Mutating an antibody against an archaeal Lrp/AsnC regulator

The target is an Lrp/AsnC family transcriptional regulator from Candidatus Bathyarchaeota, possibly a single domain of it. Its sequence is: MPIAFVLINAEIGSEGEVLQALRDIEGIEEAYSVYGVYDIVAKVKAESMDKLKDIVTWRIRRLNKVRSTLTMIVIEEMQR

The binder is an antibody Fv, numbered sequentially along each chain. It starts as: VH: EVQLQQSGTVLARPGASVKMSCKASGYVFAENDNHWVKQRPGQGLEWIGTILQQEGFTSYNQKFKGKAKLTAVTSASTAYMEVSSLTNEDSAVYYCTRDEWTGGELFDYWGQGTSVTVSS VL: DVLMTQTPLSLPVSLGDQASISCRSSQSLKGSNGVNLLEWYLQKPGQSPKLLIYKGSERASGVPDRFSGSGSGTDFTLKISRVEAEDLGVYYCFQDFEKATFGGGTKLEIK

Computed backbone of the complex, before any changes:
């Protein structure tokens, strides 16, 4: 199943609100408030590449108070 | 000033393809998304698809998958749409429009439209 | 796919009348944080469409306050409190919750 990490910047003071809103989006496995250039990192997992792109386009980028996003598609996952 | 300048009228034969352009100015092209909308004569608006210009992601109305192809050239601030295997049903005005998605407003600026006529 | 149904198809009015246009979706358009992903556009004859209302009820920049949007979930209404000649044209509702869909349009025209 395709996986992506989406880096998110929120409007100042809205980081917690955006983080909470991500819980309601199907396909988001994990999300974290982080320290750095971006405010939030979300792990997105979907049944197809098209669905993963649609989650970014129509769920994440349509959230109120999201200022910018950057998407990184996972090519390979570490074996344990 | 935000402007979207679309390419000129196209007269095409059935079975051919047409590639139209939408040149943007007055904003940072890569930080916005672009959408395409079809309108047949005397009919309503139909959403075709979008391209996330920074990431290159495309999302299509299922009706237009395989019919329309969206691309963009960021260095030229230009979005393109190619419509293939033309039939009479493809005769329409095609609009490009900007999605300034961070403000919550969708389709705040529209191009003037490109008229495509498919005739035997 | 989300179906968008507009009523009426045609709305004849006199100048100065109140006009009301309905848009109904086949599923709720409420996003994750309760924001309705519903817009209204006006297309005047020979022109490109113009945004009027976004998020169900917010007026776009430069839109007169005689335009108001209301509703939530699946049922939305656009009202024009006092119709002017410049308001004539075709009104479309639009959703961007599940990809994107325009309604069928409502033509506002003089009696």
């Amino acid at each position: 199943m395709p996986i992506a990490f989406v880096l998110i910047n929120a409007e100042i003071g809205s980081e917690g609100e955006v983080l909470q809103a991500l819980r309601d989006i199907e396909g988001i496995e994990e999300a974290y408030s982080v320290y750095g250039v971006y405010d939030i990192v979300a792990k997105v997992k979907a049944e197809s590449m098209d669905k993963l792109k649609d989650i970014v386009t129509w769920r994440i980028r349509r959230l109120n108070k999201v200022r910018s996003t950057l998407t990184m598609i996972v090519i390979e996952e570490m074996q344990r | 000033e935000v402007q979207l300048q679309q390419s000129g009228t196209v007269l095409a034969r059935p079975g051919a393809s047409v590639k139209m352009s939408c040149k943007a100015s007055g904003y940072v092209f890569a930080e916005n998304d672009n959408h395409w909308v079809k309108q047949r004569p005397g009919q309503g608006l139909e959403w075709i698809g979008t391209i996330l210009q920074q990431e290159g992601f495309t999302s299509y109305n299922q009706k237009f998958k395989g019919k329309a192809k969206l691309t963009a050239v960021t260095s030229a601030s230009t979005a393109y749409m190619e419509v293939s295997s033309l039939t009479n049903e493809d005769s329409a005005v095609y609009y490009c429009t900007r999605d300034e998605w961070t403000g919550g407003e969708l389709f705040d600026y529209w191009g003037q439209g490109t008229s495509v006529t498919v005739s035997s | 796919d989300v179906l968008m149904t507009q009523t009426p198809l045609s709305l004849p009015v006199s100048l100065g009348d109140q006009a009301s246009i309905s848009c109904r979706s086949s599923q709720s358009l409420k996003g994750s944080n309760g924001v309705n992903l519903l817009e209204w556009y006006l297309q005047k004859p020979g022109q490109s469409p113009k945004l009027l209302i976004y998020k169900g009820s917010e007026r776009a920049s430069g839109v007169p306050d005689r335009f108001s949007g209301s509703g939530s979930g699946t049922d939305f209404t656009l009202k024009i409190s006092r119709v002017e000649a410049e308001d004539l044209g075709v009104y479309y509702c639009f959703q961007d919750f599940e990809k994107a869909t325009f309604g069928g349009g409502t033509k506002l025209e003089i009696k």

The target site includes a helical stretch carrying Lys53, Asp54, Thr57, Trp58, Arg59 and Arg61, a loop with Arg62 and Asn64, and a strand with Arg67, Leu70, Thr71 and Ile73. All structures and outcomes here come from prediction, not measurement. Each round mutates the best binder so far, called the working design. Binder residues are labelled heavy-chain or light-chain, and unlabelled residues belong to the target.

Round 1. Heavy-chain p.Glu55Asp + p.Ser59Glu replaces a glutamate hydrogen-bonded to Thr71 and a serine hydrogen-bonded to Asp54 and Trp58. Adding the pair is expected to make binding weaker, so it is dropped. Heavy-chain Asp55 keeps its hydrogen bonds and gains a salt bridge to Arg61, but heavy-chain Glu59 loses the serine's bonds and sits near Asp54. Repulsion between those two acids may contribute.

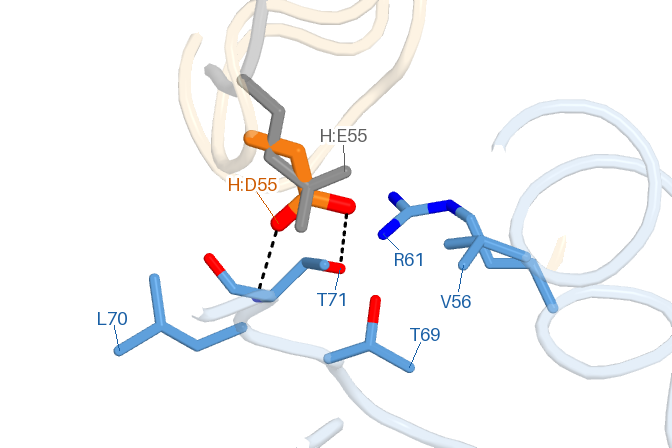
Heavy-chain p.Glu55Asp is shown near Arg61 and Thr71, with the old side chain gray, the new one orange and target residues blue. Each close-up shows one of several predicted models, with close polar atoms joined by dashes; a bond that most other predictions lack is treated as absent in the text.

Round 2. Heavy-chain p.Gln54Met + light-chain p.Asp96Asn changes a glutamine that grazes Thr69 and an aspartate salt-bridged to Arg62. The change scarcely alters predicted affinity, and the working design stays. The methionine finds no lasting contact, and the asparagine only brushes Trp58 and Arg62. This salt bridge may be dispensable, or new packing of heavy-chain His35 on Trp58 may compensate.

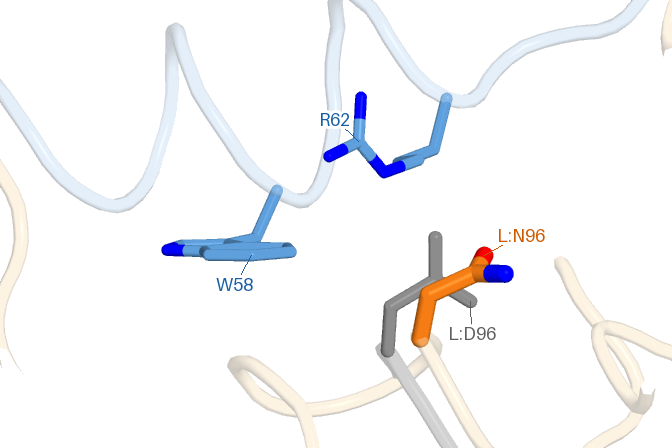
Light-chain p.Asp96Asn is shown with Trp58 and Arg62.

Round 3. Consider heavy-chain p.Ser59Met + light-chain p.Leu37Ile, where the serine bonds to Asp54 and Trp58 and the leucine just reaches Arg62. The pair hurts predicted binding and is discarded. The isoleucine stays peripheral, while the methionine lies against Lys53 and Asp54 without hydrogen bonds. Trp58 loses contact with this position, heavy-chain Thr50 and light-chain Ala100, a plausible source of the cost.

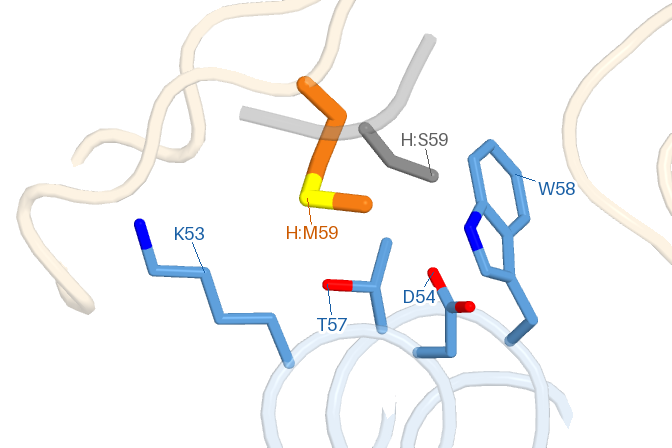
Heavy-chain p.Ser59Met is shown with Lys53, Asp54 and Trp58.

Round 4. Heavy-chain p.Phe57Ile + light-chain p.Phe97Tyr alters two rings, the first against Lys53, Val56 and Thr71, the second against Arg59. This binder is predicted to outperform the working design and replaces it. The isoleucine trades Val56 for Ile73, while the tyrosine preserves the packing and backbone hydrogen bond to Arg59. A branched side chain may fit the strand better, though neither mutation is tested alone.

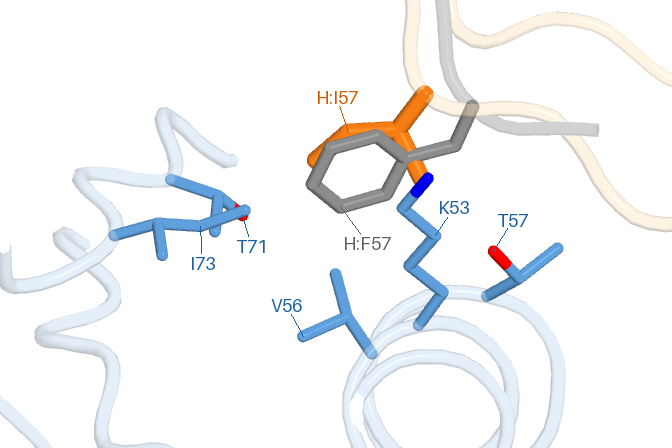
Heavy-chain p.Phe57Ile is shown with Lys53, Val56, Thr71 and Ile73.

Round 5. Heavy-chain p.Glu55Trp + light-chain p.Ala100Leu enlarges a glutamate contacting Leu70 and Thr71 and an alanine touching Trp58. Carrying both, the binder is predicted to attach far less firmly, so neither is kept. The tryptophan still bonds to the Thr71 backbone but packs against Ile73, and heavy-chain Gln54 loses Leu70. The leucine remains on Trp58. Either site may lack room for the added bulk.

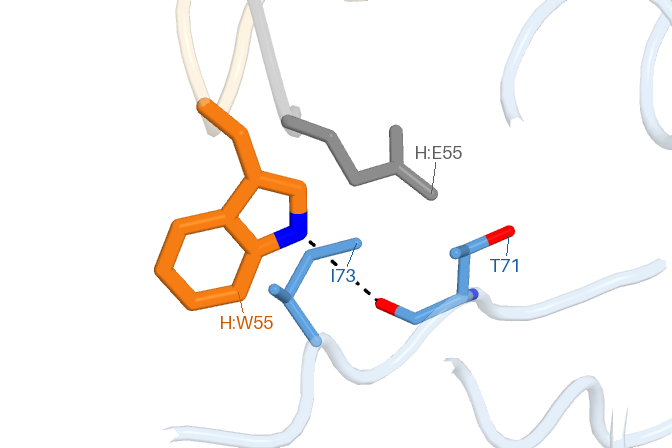
Heavy-chain p.Glu55Trp is shown with Thr71 and Ile73, the old binder overlaid on the new pose.

Round 6. Heavy-chain p.Asp33Tyr + light-chain p.Asp96Glu changes aspartates salt-bridged to Arg61 and Arg62, respectively. Introducing the pair lowers modelled binding, and it is set aside. The glutamate preserves its bridge, whereas the tyrosine hydrogen-bonds to Thr57 and merely rests against Arg61. Losing a negative charge beside that arginine is the likelier cause.

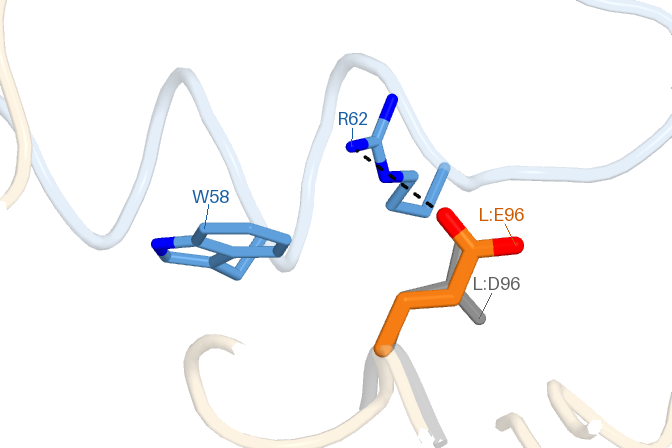
Light-chain p.Asp96Glu is shown with Trp58 and Arg62.

Round 7. Heavy-chain p.Thr50Tyr + p.Ser59Tyr replaces two small residues that touch Trp58. Adding these rings is expected to make binding much weaker, and the working design stands. Heavy-chain Tyr50 hydrogen-bonds to Thr57 and heavy-chain Tyr59 to Asp54, but the latter leaves Trp58, as does light-chain Lys99. Crowding around the tryptophan probably outweighs what the tyrosines offer.

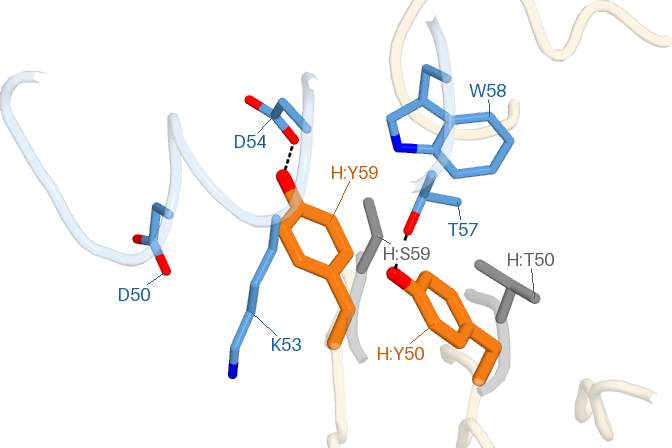
Heavy-chain p.Thr50Tyr + p.Ser59Tyr is shown with Asp54, Thr57 and Trp58.

Round 8. Heavy-chain p.Glu55Pro + light-chain p.Val35Ile changes the glutamate bonded to the Thr71 backbone and a valine against Asn64. The change sharply decreases predicted affinity and is dropped. The isoleucine still meets Asn64, but the proline gives up Leu70 and Thr71 for Ile73. Proline restricts the backbone and has no polar side chain, which may loosen the hold on the strand.

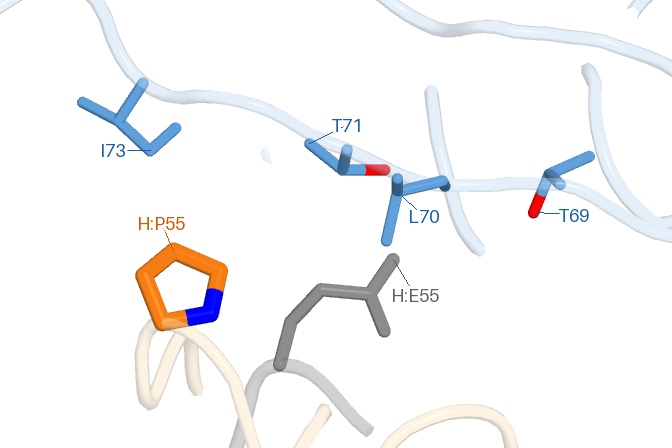
Heavy-chain p.Glu55Pro is shown with Leu70, Thr71 and Ile73.

Round 9. Consider heavy-chain p.Asp33Glu + light-chain p.Asn33Gln, which adds one carbon each to an aspartate paired with Arg61 and an asparagine touching Asn64. It helps predicted binding, and both mutations are carried forward. The glutamate bridges to both Arg61 and Arg62, while the glutamine reaches Ala21 and Leu63 and bonds to the Asn64 backbone. Longer reach with unchanged chemistry could help at either position.

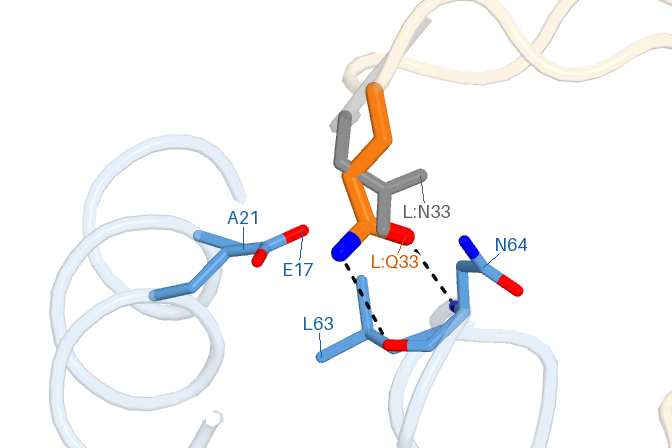
Light-chain p.Asn33Gln is shown with Ala21, Leu63 and Asn64.

Round 10. Light-chain p.Ser32Glu + p.Tyr97Asp replaces a serine against Asp24 and a tyrosine whose backbone bonds to Arg59. This binder is predicted to underperform the working design and is discarded. Both acids form salt bridges with Arg59, but light-chain Val35 and light-chain Lys55 lose Asn64. The new charge pairs may not repay that loss and the cost of shedding water.

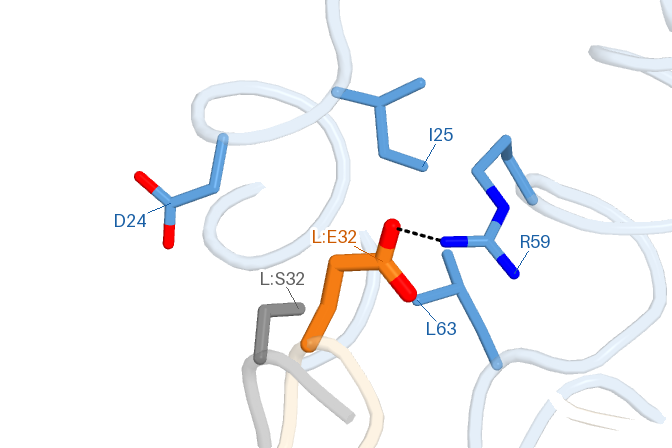
Light-chain p.Ser32Glu is shown with Asp24, Ile25 and Arg59.

Round 11. Heavy-chain p.Trp101Leu + p.Thr102Gly shrinks a tryptophan lying on Arg61 and Arg62 and a threonine on Arg67. Carrying both, the binder is predicted to attach more firmly and becomes the working design. The leucine contacts Arg61 and Arg67, and the glycine makes a backbone-to-backbone hydrogen bond with Val66. Glycine's flexibility may let the loop settle closer, although the leucine could matter as much.

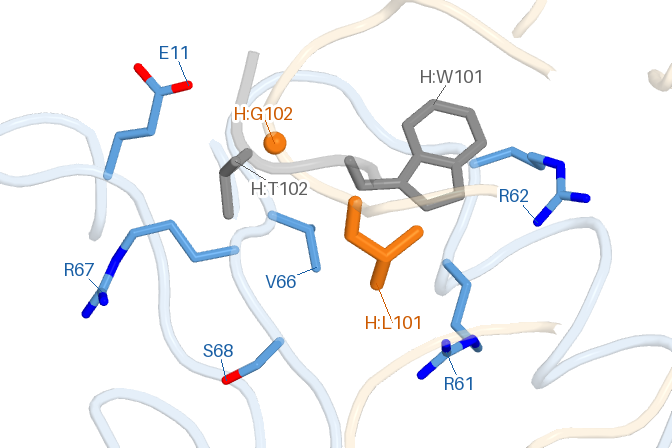
Heavy-chain p.Trp101Leu + p.Thr102Gly is shown with Arg61, Val66 and Arg67.

Round 12. Light-chain p.Asp96Ser + p.Lys99Pro changes two neighbours of Trp58, the aspartate also pairing with Arg62. Introducing them lowers computed binding, so neither stays. Both new residues touch Trp58, but the serine offers Arg62 only a hydrogen bond, and heavy-chain Glu33 loses its bridge there too. Heavy-chain Thr50 and heavy-chain Ser59 also stop packing against Trp58, so the cost may be spread across the interface.

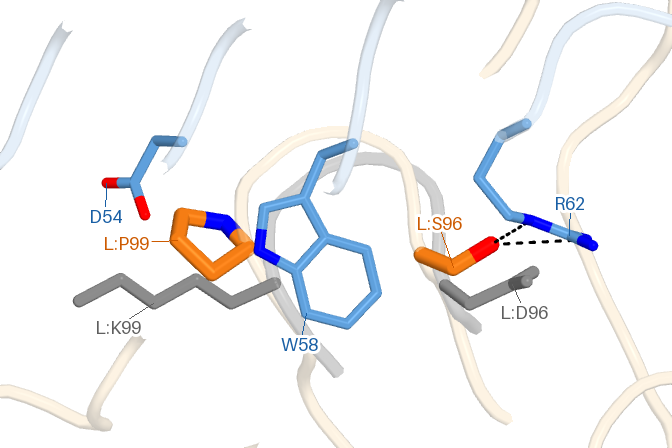
Light-chain p.Asp96Ser + p.Lys99Pro is shown with Asp54, Trp58 and Arg62.

Round 13. Heavy-chain p.Glu31Asp + light-chain p.Gly56Ala alters a glutamate skimming Arg61 and Ser68 and a glycine with no stable target contact. Adding them is expected to make little difference to binding, and the working design is unchanged. The contacts stay as they were, suggesting that both positions are peripheral.

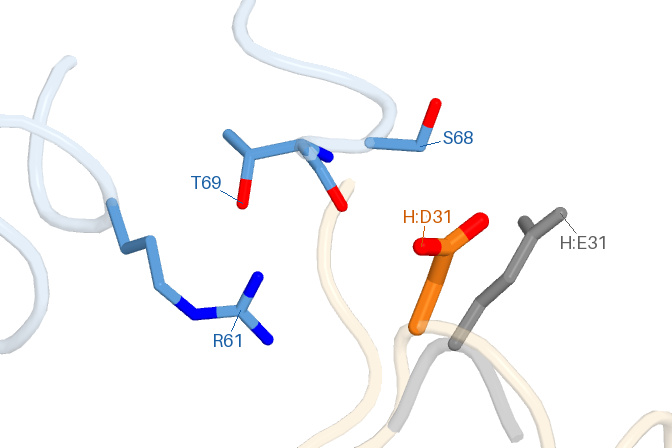
Heavy-chain p.Glu31Asp is shown with Arg61, Ser68 and Thr69.

Round 14. Heavy-chain p.Glu33Asp + light-chain p.Asp96Ser changes two acids paired with Arg62, the first also with Arg61. The change decreases predicted affinity and is dropped. The shorter aspartate bridges only to Arg61, and the serine hydrogen-bonds to Arg62. Since round 2 tolerates losing one bridge to Arg62, losing two may be the problem, though the serine itself could be unfavorable.

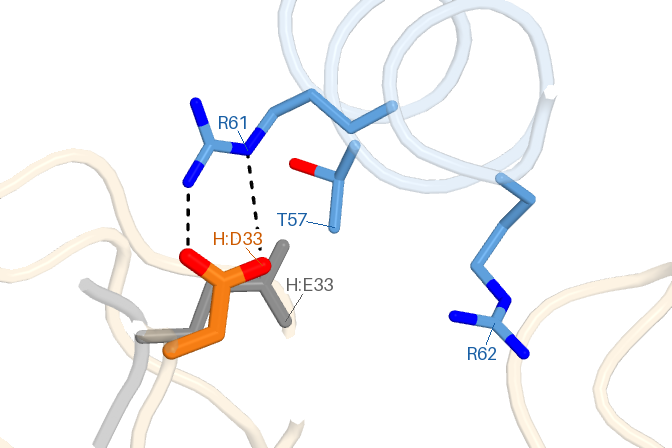
Heavy-chain p.Glu33Asp is shown with Thr57, Arg61 and Arg62.

Round 15. Consider heavy-chain p.Glu33Arg + p.Ile57Ala, replacing the glutamate bridging Arg61 and Arg62 and the isoleucine against Lys53, Thr71 and Ile73. It greatly hurts predicted binding and is discarded. The arginine brings positive charge beside Arg61, heavy-chain Asp99 loses its bridge to Arg62, and the alanine only grazes Thr57. Repulsion and lost packing probably both contribute.

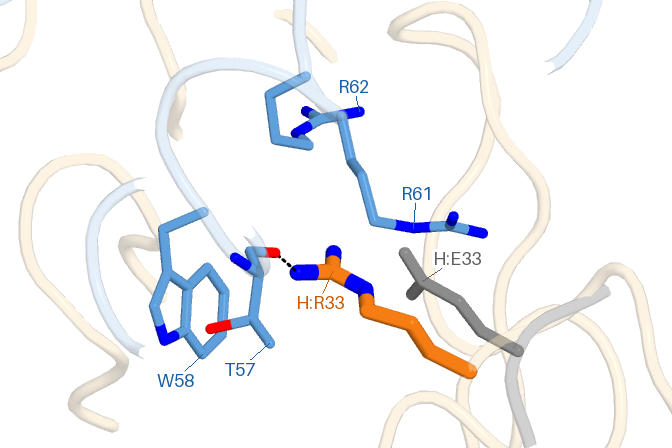
Heavy-chain p.Glu33Arg is shown with Trp58, Arg61 and Arg62.

The best design is the one from round 11, predicted to bind far better than the start, with a confidently modelled interface. It carries heavy-chain p.Asp33Glu + p.Phe57Ile + p.Trp101Leu + p.Thr102Gly and light-chain p.Asn33Gln + p.Phe97Tyr. Its sequence is: VH: EVQLQQSGTVLARPGASVKMSCKASGYVFAENENHWVKQRPGQGLEWIGTILQQEGITSYNQKFKGKAKLTAVTSASTAYMEVSSLTNEDSAVYYCTRDELGGGELFDYWGQGTSVTVSS VL: DVLMTQTPLSLPVSLGDQASISCRSSQSLKGSQGVNLLEWYLQKPGQSPKLLIYKGSERASGVPDRFSGSGSGTDFTLKISRVEAEDLGVYYCFQDYEKATFGGGTKLEIK

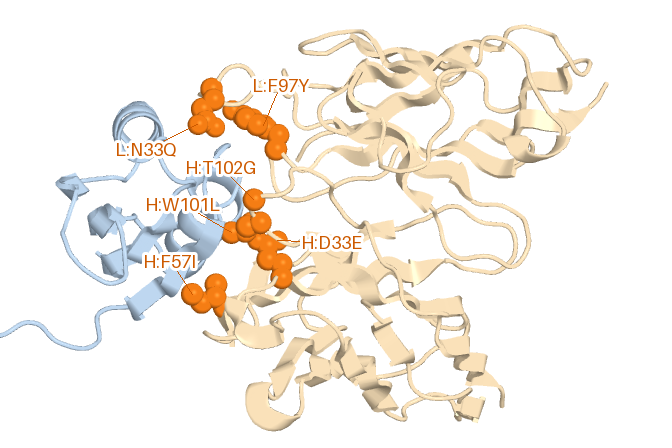
The final complex shows the target in pale blue, the binder in pale orange and side chains that differ from the start as orange spheres.

The predictions favor acids facing the target's arginines: heavy-chain Glu33 at Arg61 and Arg62, heavy-chain Asp99 and light-chain Asp96 at Arg62, and light-chain Glu98 at Arg59. Around Trp58, they favor compact residues (heavy-chain Thr50, heavy-chain Ser59 and light-chain Ala100) alongside heavy-chain Trp47. Along the target's loop and strand, they favor aliphatic packing from heavy-chain Ile57 and heavy-chain Leu101, with hydrogen bonds to the target backbone from heavy-chain Glu55, heavy-chain Gly102 and light-chain Gln33.

Because the mutations come in pairs, these single-position preferences are inferences. Within that limit, the predictions argue against added bulk around Trp58, tryptophan or proline at heavy-chain position 55, like charges beside Asp54 or Arg61, and new salt bridges gained at the expense of existing contacts.